# Designing a minibinder against the cysteine protease Prp

An aspartate projects from a helix of the ribosomal processing cysteine protease Prp, placing a negative charge right beside a nonpolar leucine. A 63-residue minibinder is modelled against this helix. Every structure here is computed, and every effect on binding is a model's judgement of the interface, not a measurement.

Target sequence: MINVEITERSIRLSGHACRKASDGIDRACAAVSALTCSLINSLQDLTHDRVQAMAESGMTVIRWENLSDGGKLLVDSWFLGLTDVNREYNCIEFQK

Starting binder: SKLSDYEIAVLVAYAAYLAALAARGKRPTPEQRARHRRNFALVTGLSPEEVNRIYDRVEARLQ

Folding the sequences together gives this model.
Amino acid sequence: MINVEITERSIRLSGHACRKASDGIDRACAAVSALTCSLINSLQDLTHDRVQAMAESGMTVIRWENLSDGGKLLVDSWFLGLTDVNREYNCIEFQK
Amino acid sequence: SKLSDYEIAVLVAYAAYLAALAARGKRPTPEQRARHRRNFALVTGLSPEEVNRIYDRVEARLQ
């Protein structure tokens, strides 16, 4: 399971989807990774929001103090993408 | 040859990023290119070597 926590000022992801197919590829993990990487890069380079991404104790942590309206929309879009992945693979637990 | 799911994920995300910059008359700086790879490694847990291999293959296809 991938654990996802969203707060006013952060996103935290940890764990693994554990949906490896017979070819050795975990497509659910790949999809979540692509959506999350795209989110981070879009926040940093397209909205110019001050956003930090780091690894903490086996977690991916994304932090900001404030998001622009575009930044908020990008986070909402990312969240919708995750719900679509989860509908297909049942691999994500949303916390809080 | 056929791209893996990670290679497809990078292709889609990176092509969209390059297109957004190009629409603004910009190309990614060396720092932005390196950060894109680092963020993918961070998010996936893949080694830097694996991520570099994926990005190099994707960038070659985009030329």

The aspartate is target D45, initially met by Y17 from the binder's first helix and by Q32 and R35 from its second. Every replacement is made in the parent, meaning the best binder so far.

1. What does R35L/H36N/T44N do in the second helix? The variant is less likely to bind, by the model. In the parent, R35 forms a salt bridge with target D45 and a hydrogen bond with Q44, H36 bonds to target N41, and T44 grazes target S33. The variant cannot be placed reliably. Losing those polar links may be responsible, but the replacements are not separated.

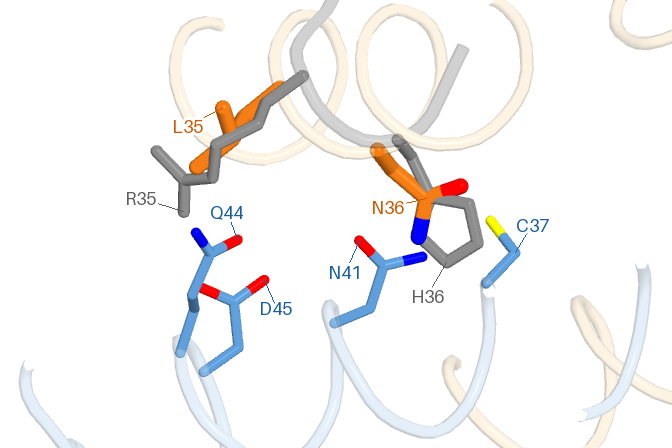
H36N and R35L are shown with target C37, N41, Q44 and D45, with old side chains gray, new ones orange and target residues blue. Each close-up shows one of several predicted models, with close polar atoms joined by dashes; the text goes by what most predictions agree on, which may be fewer bonds.

2. How does L46M, in a binder loop, fare? The modelled interaction gets much stronger, and this variant becomes the parent. Neither leucine nor the more flexible methionine keeps a contact with the target. Elsewhere, binder L21 now meets target L46, while A9 leaves target A34 and L42 loses its backbone hydrogen bond to target T60. The benefit may be indirect, through how the helices sit.

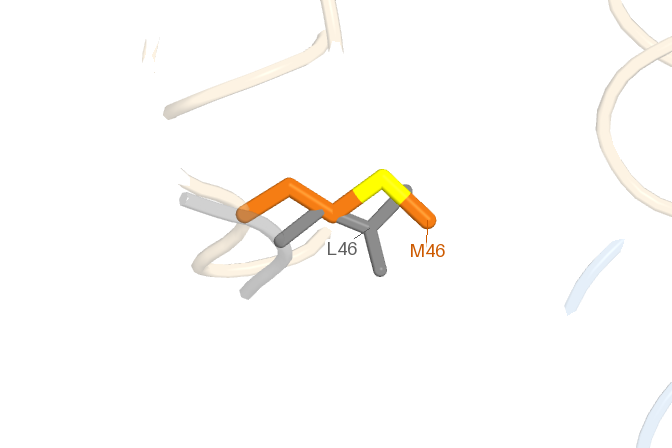
Binder L46M is shown, with no target residue near enough to draw.

3. What follows from A15G in the first helix? Binding becomes more likely, by the model, and G15 is carried forward. Position 15 has no lasting target contact either way, but binder A13, Y17 and F40 gain contacts with target A34, N41 and S33, respectively. Removing a methyl group perhaps lets the helices settle differently against the site.

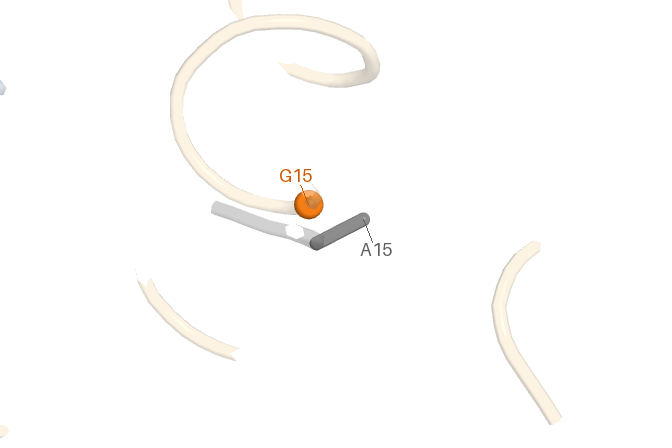
Binder A15G is shown, with no target residue within drawing range.

4. What happens with K26E/P28A/N52D? The modelled interaction strengthens, and all three replacements enter the parent. Loop positions 26 and 28 and third-helix position 52 stay off the interface, yet binder R24 gains a hydrogen bond to the backbone of target L46. The altered loop might help position that arginine, though no single replacement can take the credit.

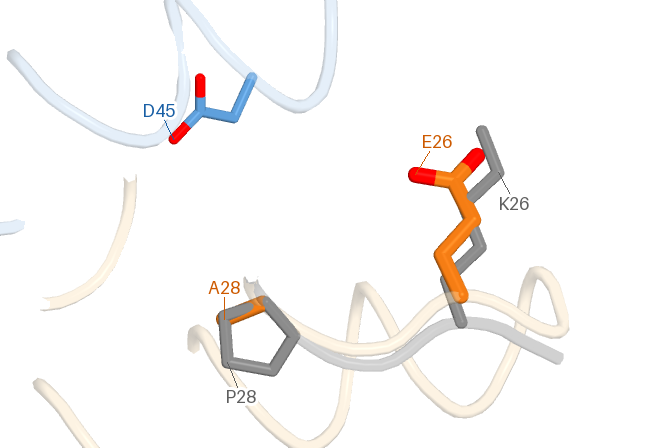
K26E and P28A are shown with target D45.

5. How does L42E affect the second helix's contribution? By the model, the variant is far less likely to bind. Leucine lies against A53 and M54 on a target strand. Glutamate keeps M54 and bonds to the backbone of target A55, but gives up A53. The new bond probably cannot repay the cost of putting a charge where a nonpolar side chain sat.

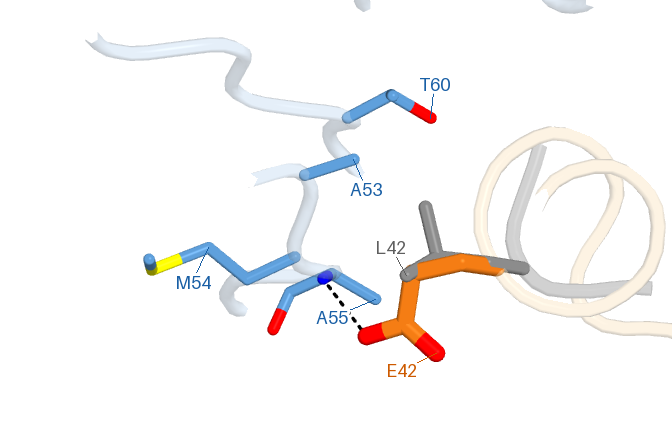
L42E is shown with target A53, M54, A55 and T60.

6. What comes of D5L/A13E/Y55F? Predicted binding becomes much less likely. In the parent, D5 pairs with the positive charge of target R27, A13 rests on target A34, and Y55 skims target C37. No dependable arrangement emerges for the variant. Losing the salt bridge and crowding glutamate against an alanine are both plausible causes.

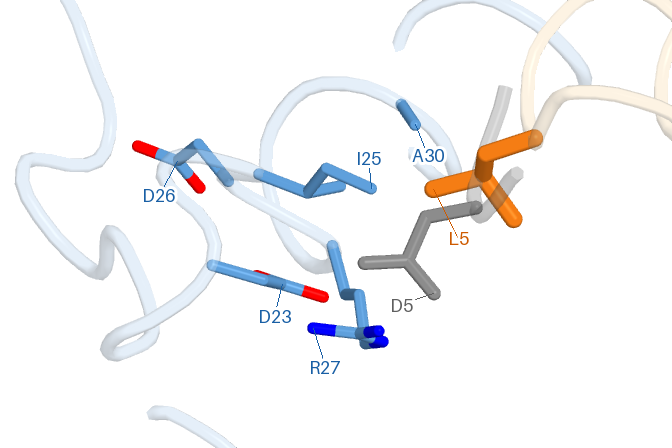
D5L is shown with target D23, I25, D26, R27 and A30.

7. What is the effect of G15A/M46L/D52N? The modelled interaction gets much weaker. These replacements restore starting residues, and none of the positions steadily touches the target before or after. Even so, binder H36 loses target C37 and F40 loses target S33. This supports the idea that residues away from the interface influence its fit.

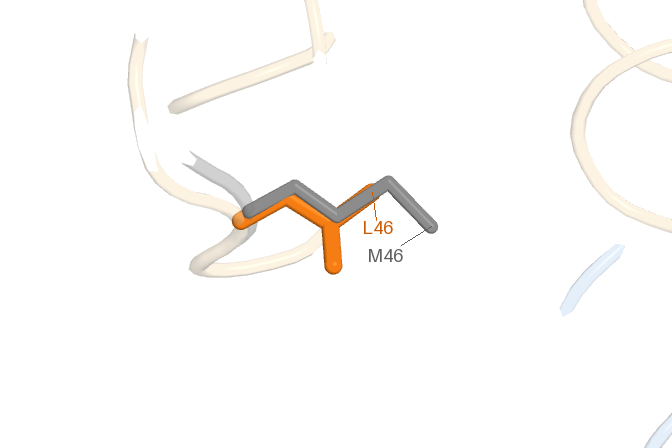
Binder M46L is shown, with no target residue close enough to include.

8. Where does V10S, in the first helix, leave the design? It is far less likely to bind, by the model. Valine only brushes target A34, and serine holds no contact. Binder L21, H36 and F40 also lose their respective contacts with target L46, C37 and S33. Valine may support the surrounding packing in a way that a small polar residue cannot.

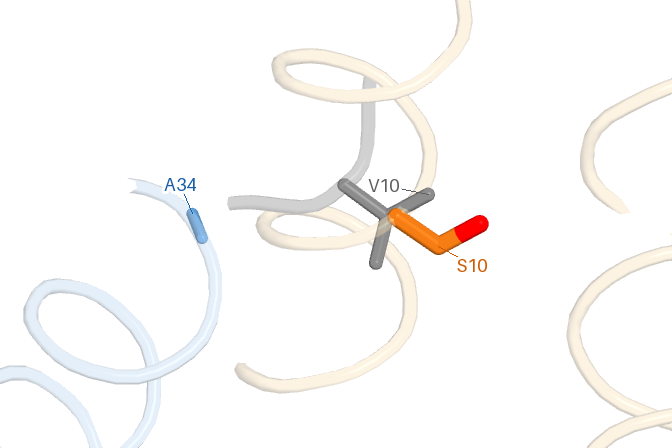
V10S is shown with target A34.

9. What does D5Y/Y17N/R24N do along the first helix? It greatly weakens the modelled interaction. Y5 hydrogen-bonds to target R27 but cannot form a salt bridge. The short N17 only grazes the target, losing tyrosine's hydrogen bond to D45, and N24 no longer holds target L46. Lost reach and lost charge pairing could both contribute.

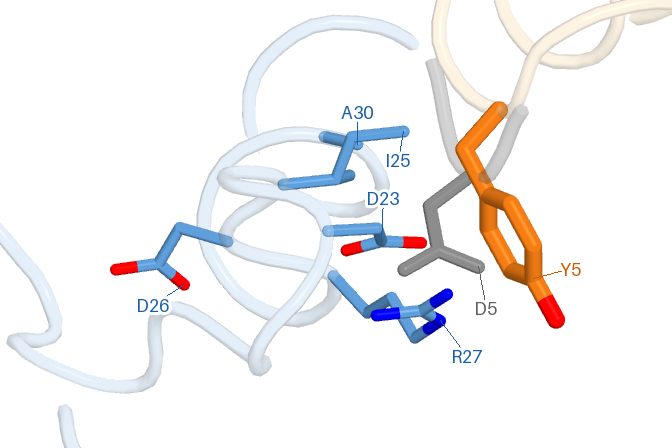
D5Y is shown with target D23, I25, D26, R27 and A30.

10. How does Y6L/V10I/N39Y compare with the parent? The model makes it much less likely to bind. L6 keeps target A30 but loses C29, while I10, like valine, scarcely meets target A34. Y39 trades asparagine's hydrogen bond with target N41 for one with Q44 and leans on I40 and A53. Added bulk at binder position 10 or 39 may disturb the fit.

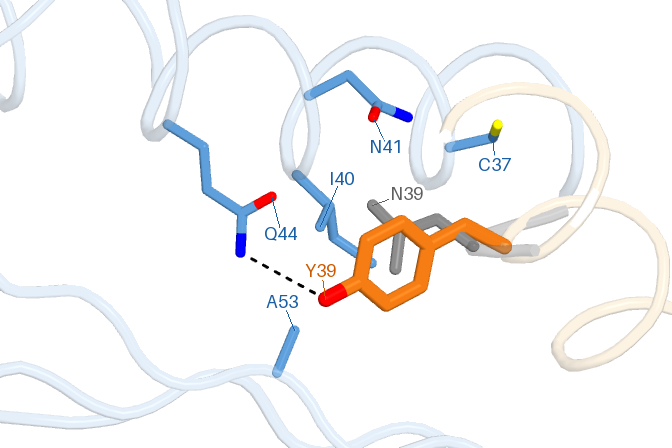
N39Y is shown with target C37, I40, N41, Q44 and A53.

11. What happens with D5I alone? The modelled interaction gets weaker. Isoleucine finds nonpolar partners in target I25 and A30 and removes the like-charge encounter with target D26, but it gives up the salt bridge to R27. That pairing appears to be worth more than the new packing.

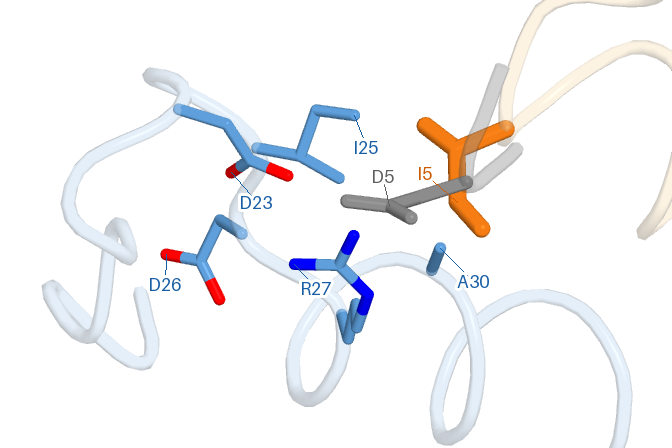
D5I is shown with target D23, I25, D26, R27 and A30.

12. What does Q32Y bring to the second helix? Binding becomes far less likely, by the model. Glutamine donates a hydrogen bond to target D45, whereas tyrosine merely lies against it. Binder R35 also loses its bond to target Q44, suggesting that the large ring unsettles the polar network around the aspartate.

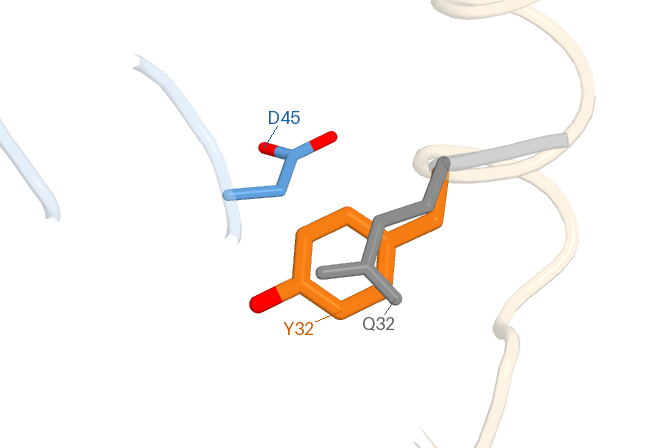
Q32Y is shown with target D45.

13. How does Y6V, early in the first helix, turn out? The modelled interaction is essentially unchanged, and the parent keeps Y6. Tyrosine touches target C29 and A30, while valine reaches only A30. The aromatic ring and its contact with C29 therefore seem dispensable.

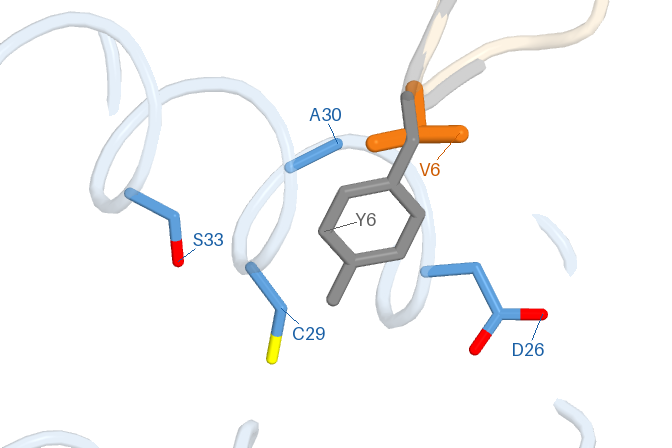
Y6V is shown with target D26, C29, A30 and S33.

14. What results from D5Q/A20M/H36V? This variant is less likely to bind, by the model. Q5 stays against target R27 without the salt bridge, M20 touches target L46 as alanine does, and V36 keeps target N41 but loses C37. Binder F40 also slips from target S33 and A34. Any of these losses could matter.

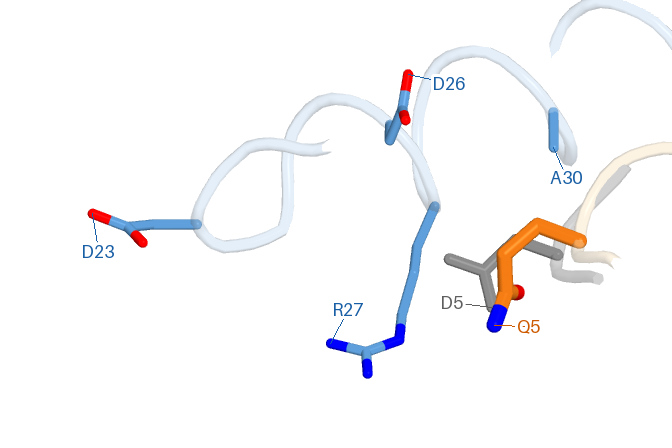
D5Q is shown with target D23, D26, R27 and A30.

15. How does the design respond to A16N/H36N/L42K? Its modelled interaction weakens. Position 16 remains off the interface. N36 hydrogen-bonds to target N41 but leaves C37, and K42 bonds to the backbone of target A53 but leaves M54. The new polar links may not make up for the lost packing, although the individual effects are unknown.

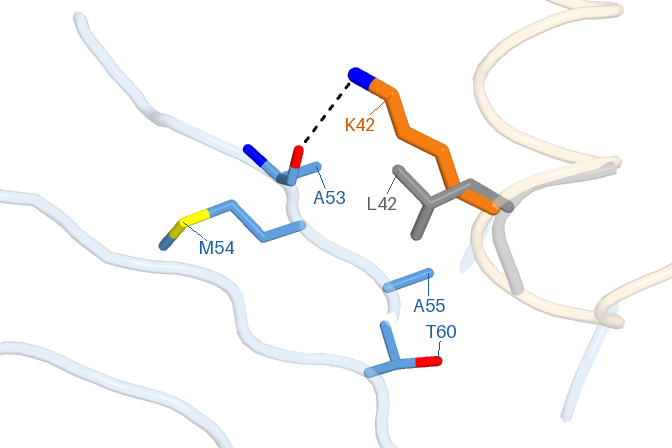
L42K is shown with target A53, M54, A55 and T60.

16. What does H36R do by itself? It makes binding much less likely, by the model. Histidine fits against target C37 and N41, while the arginine variant has no trustworthy placement from which to read contacts. A long, charged side chain may be hard to accommodate so close to the target helix.

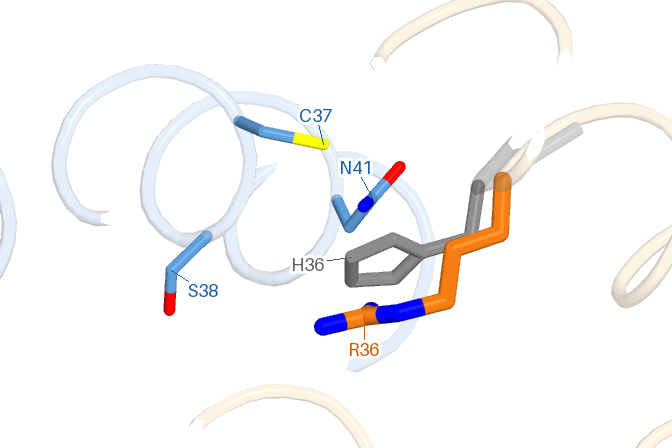
H36R is shown with target C37, S38 and N41.

17. What is the outcome of V10R? The modelled interaction becomes far weaker. Where valine lightly touches target A34, arginine extends to C37, and binder A9 and A13 lose target A30 and A34. As with serine, the result suggests that a compact nonpolar residue here helps seat the first helix.

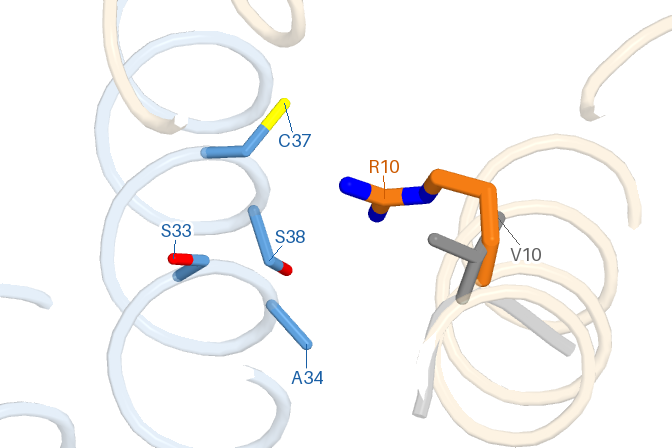
V10R is shown with target S33, A34, C37 and S38.

18. How does A20E fare in the first helix? By the model, binding is less likely. Both alanine and glutamate rest against target L46, so the contacts do not explain the difference. One possibility is that a carboxylate is poorly hydrated beside the leucine.

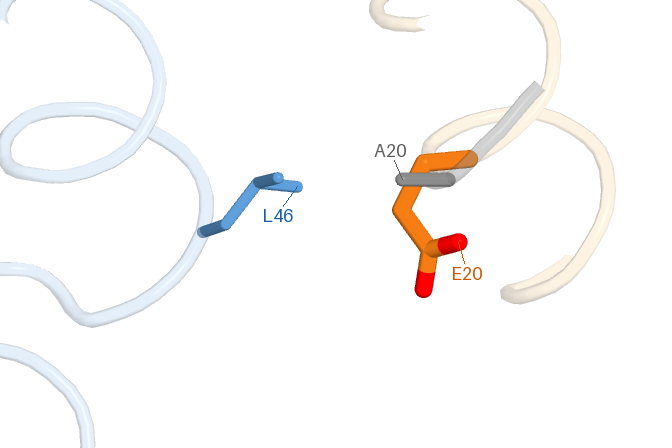
A20E is shown with target L46.

The best design overall is variant 4, which carries A15G/K26E/P28A/L46M/N52D. Its interface is predicted with confidence, and by the model it is far more likely to bind than the starting design.

Final binder: SKLSDYEIAVLVAYGAYLAALAARGERATPEQRARHRRNFALVTGMSPEEVDRIYDRVEARLQ

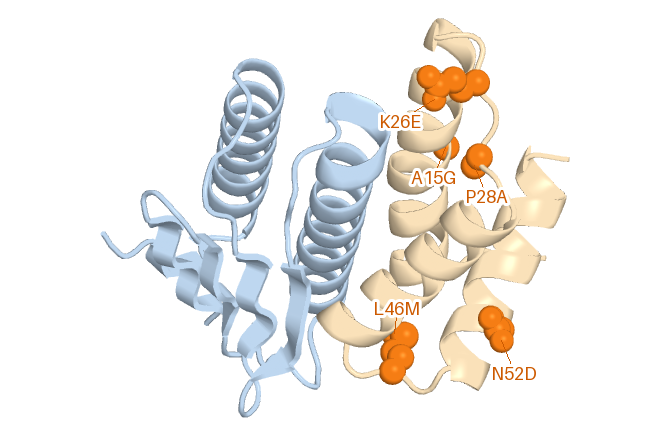
The whole final complex is shown, with the target pale blue, the binder pale orange and side chains that differ from the start as orange spheres.

The predictions favor a binder that surrounds target D45 with hydrogen-bond donors and a positive charge, supplied here by Y17, Q32 and R35. Beside them, binder A20, L21 and the long side chain of R24 cover target L46. Along the target helix, the favored binder has small A9 and A13, compact nonpolar V10, the rings of H36 and F40 against target C37, and N39 bonded to target N41. At the edges, the model prefers acidic D5 opposite target R27 and nonpolar L42 on the target strand, while binder position 6 accepts tyrosine or valine.

The predictions argue against glutamate at binder position 20 or 42, arginine at 10 or 36, serine at 10, tyrosine at 32 and loss of the charge at 5. All the computed gains come from positions without steady target contact, including G15 and M46, so the predictions favor preserving the contact residues while adjusting the scaffold that holds them.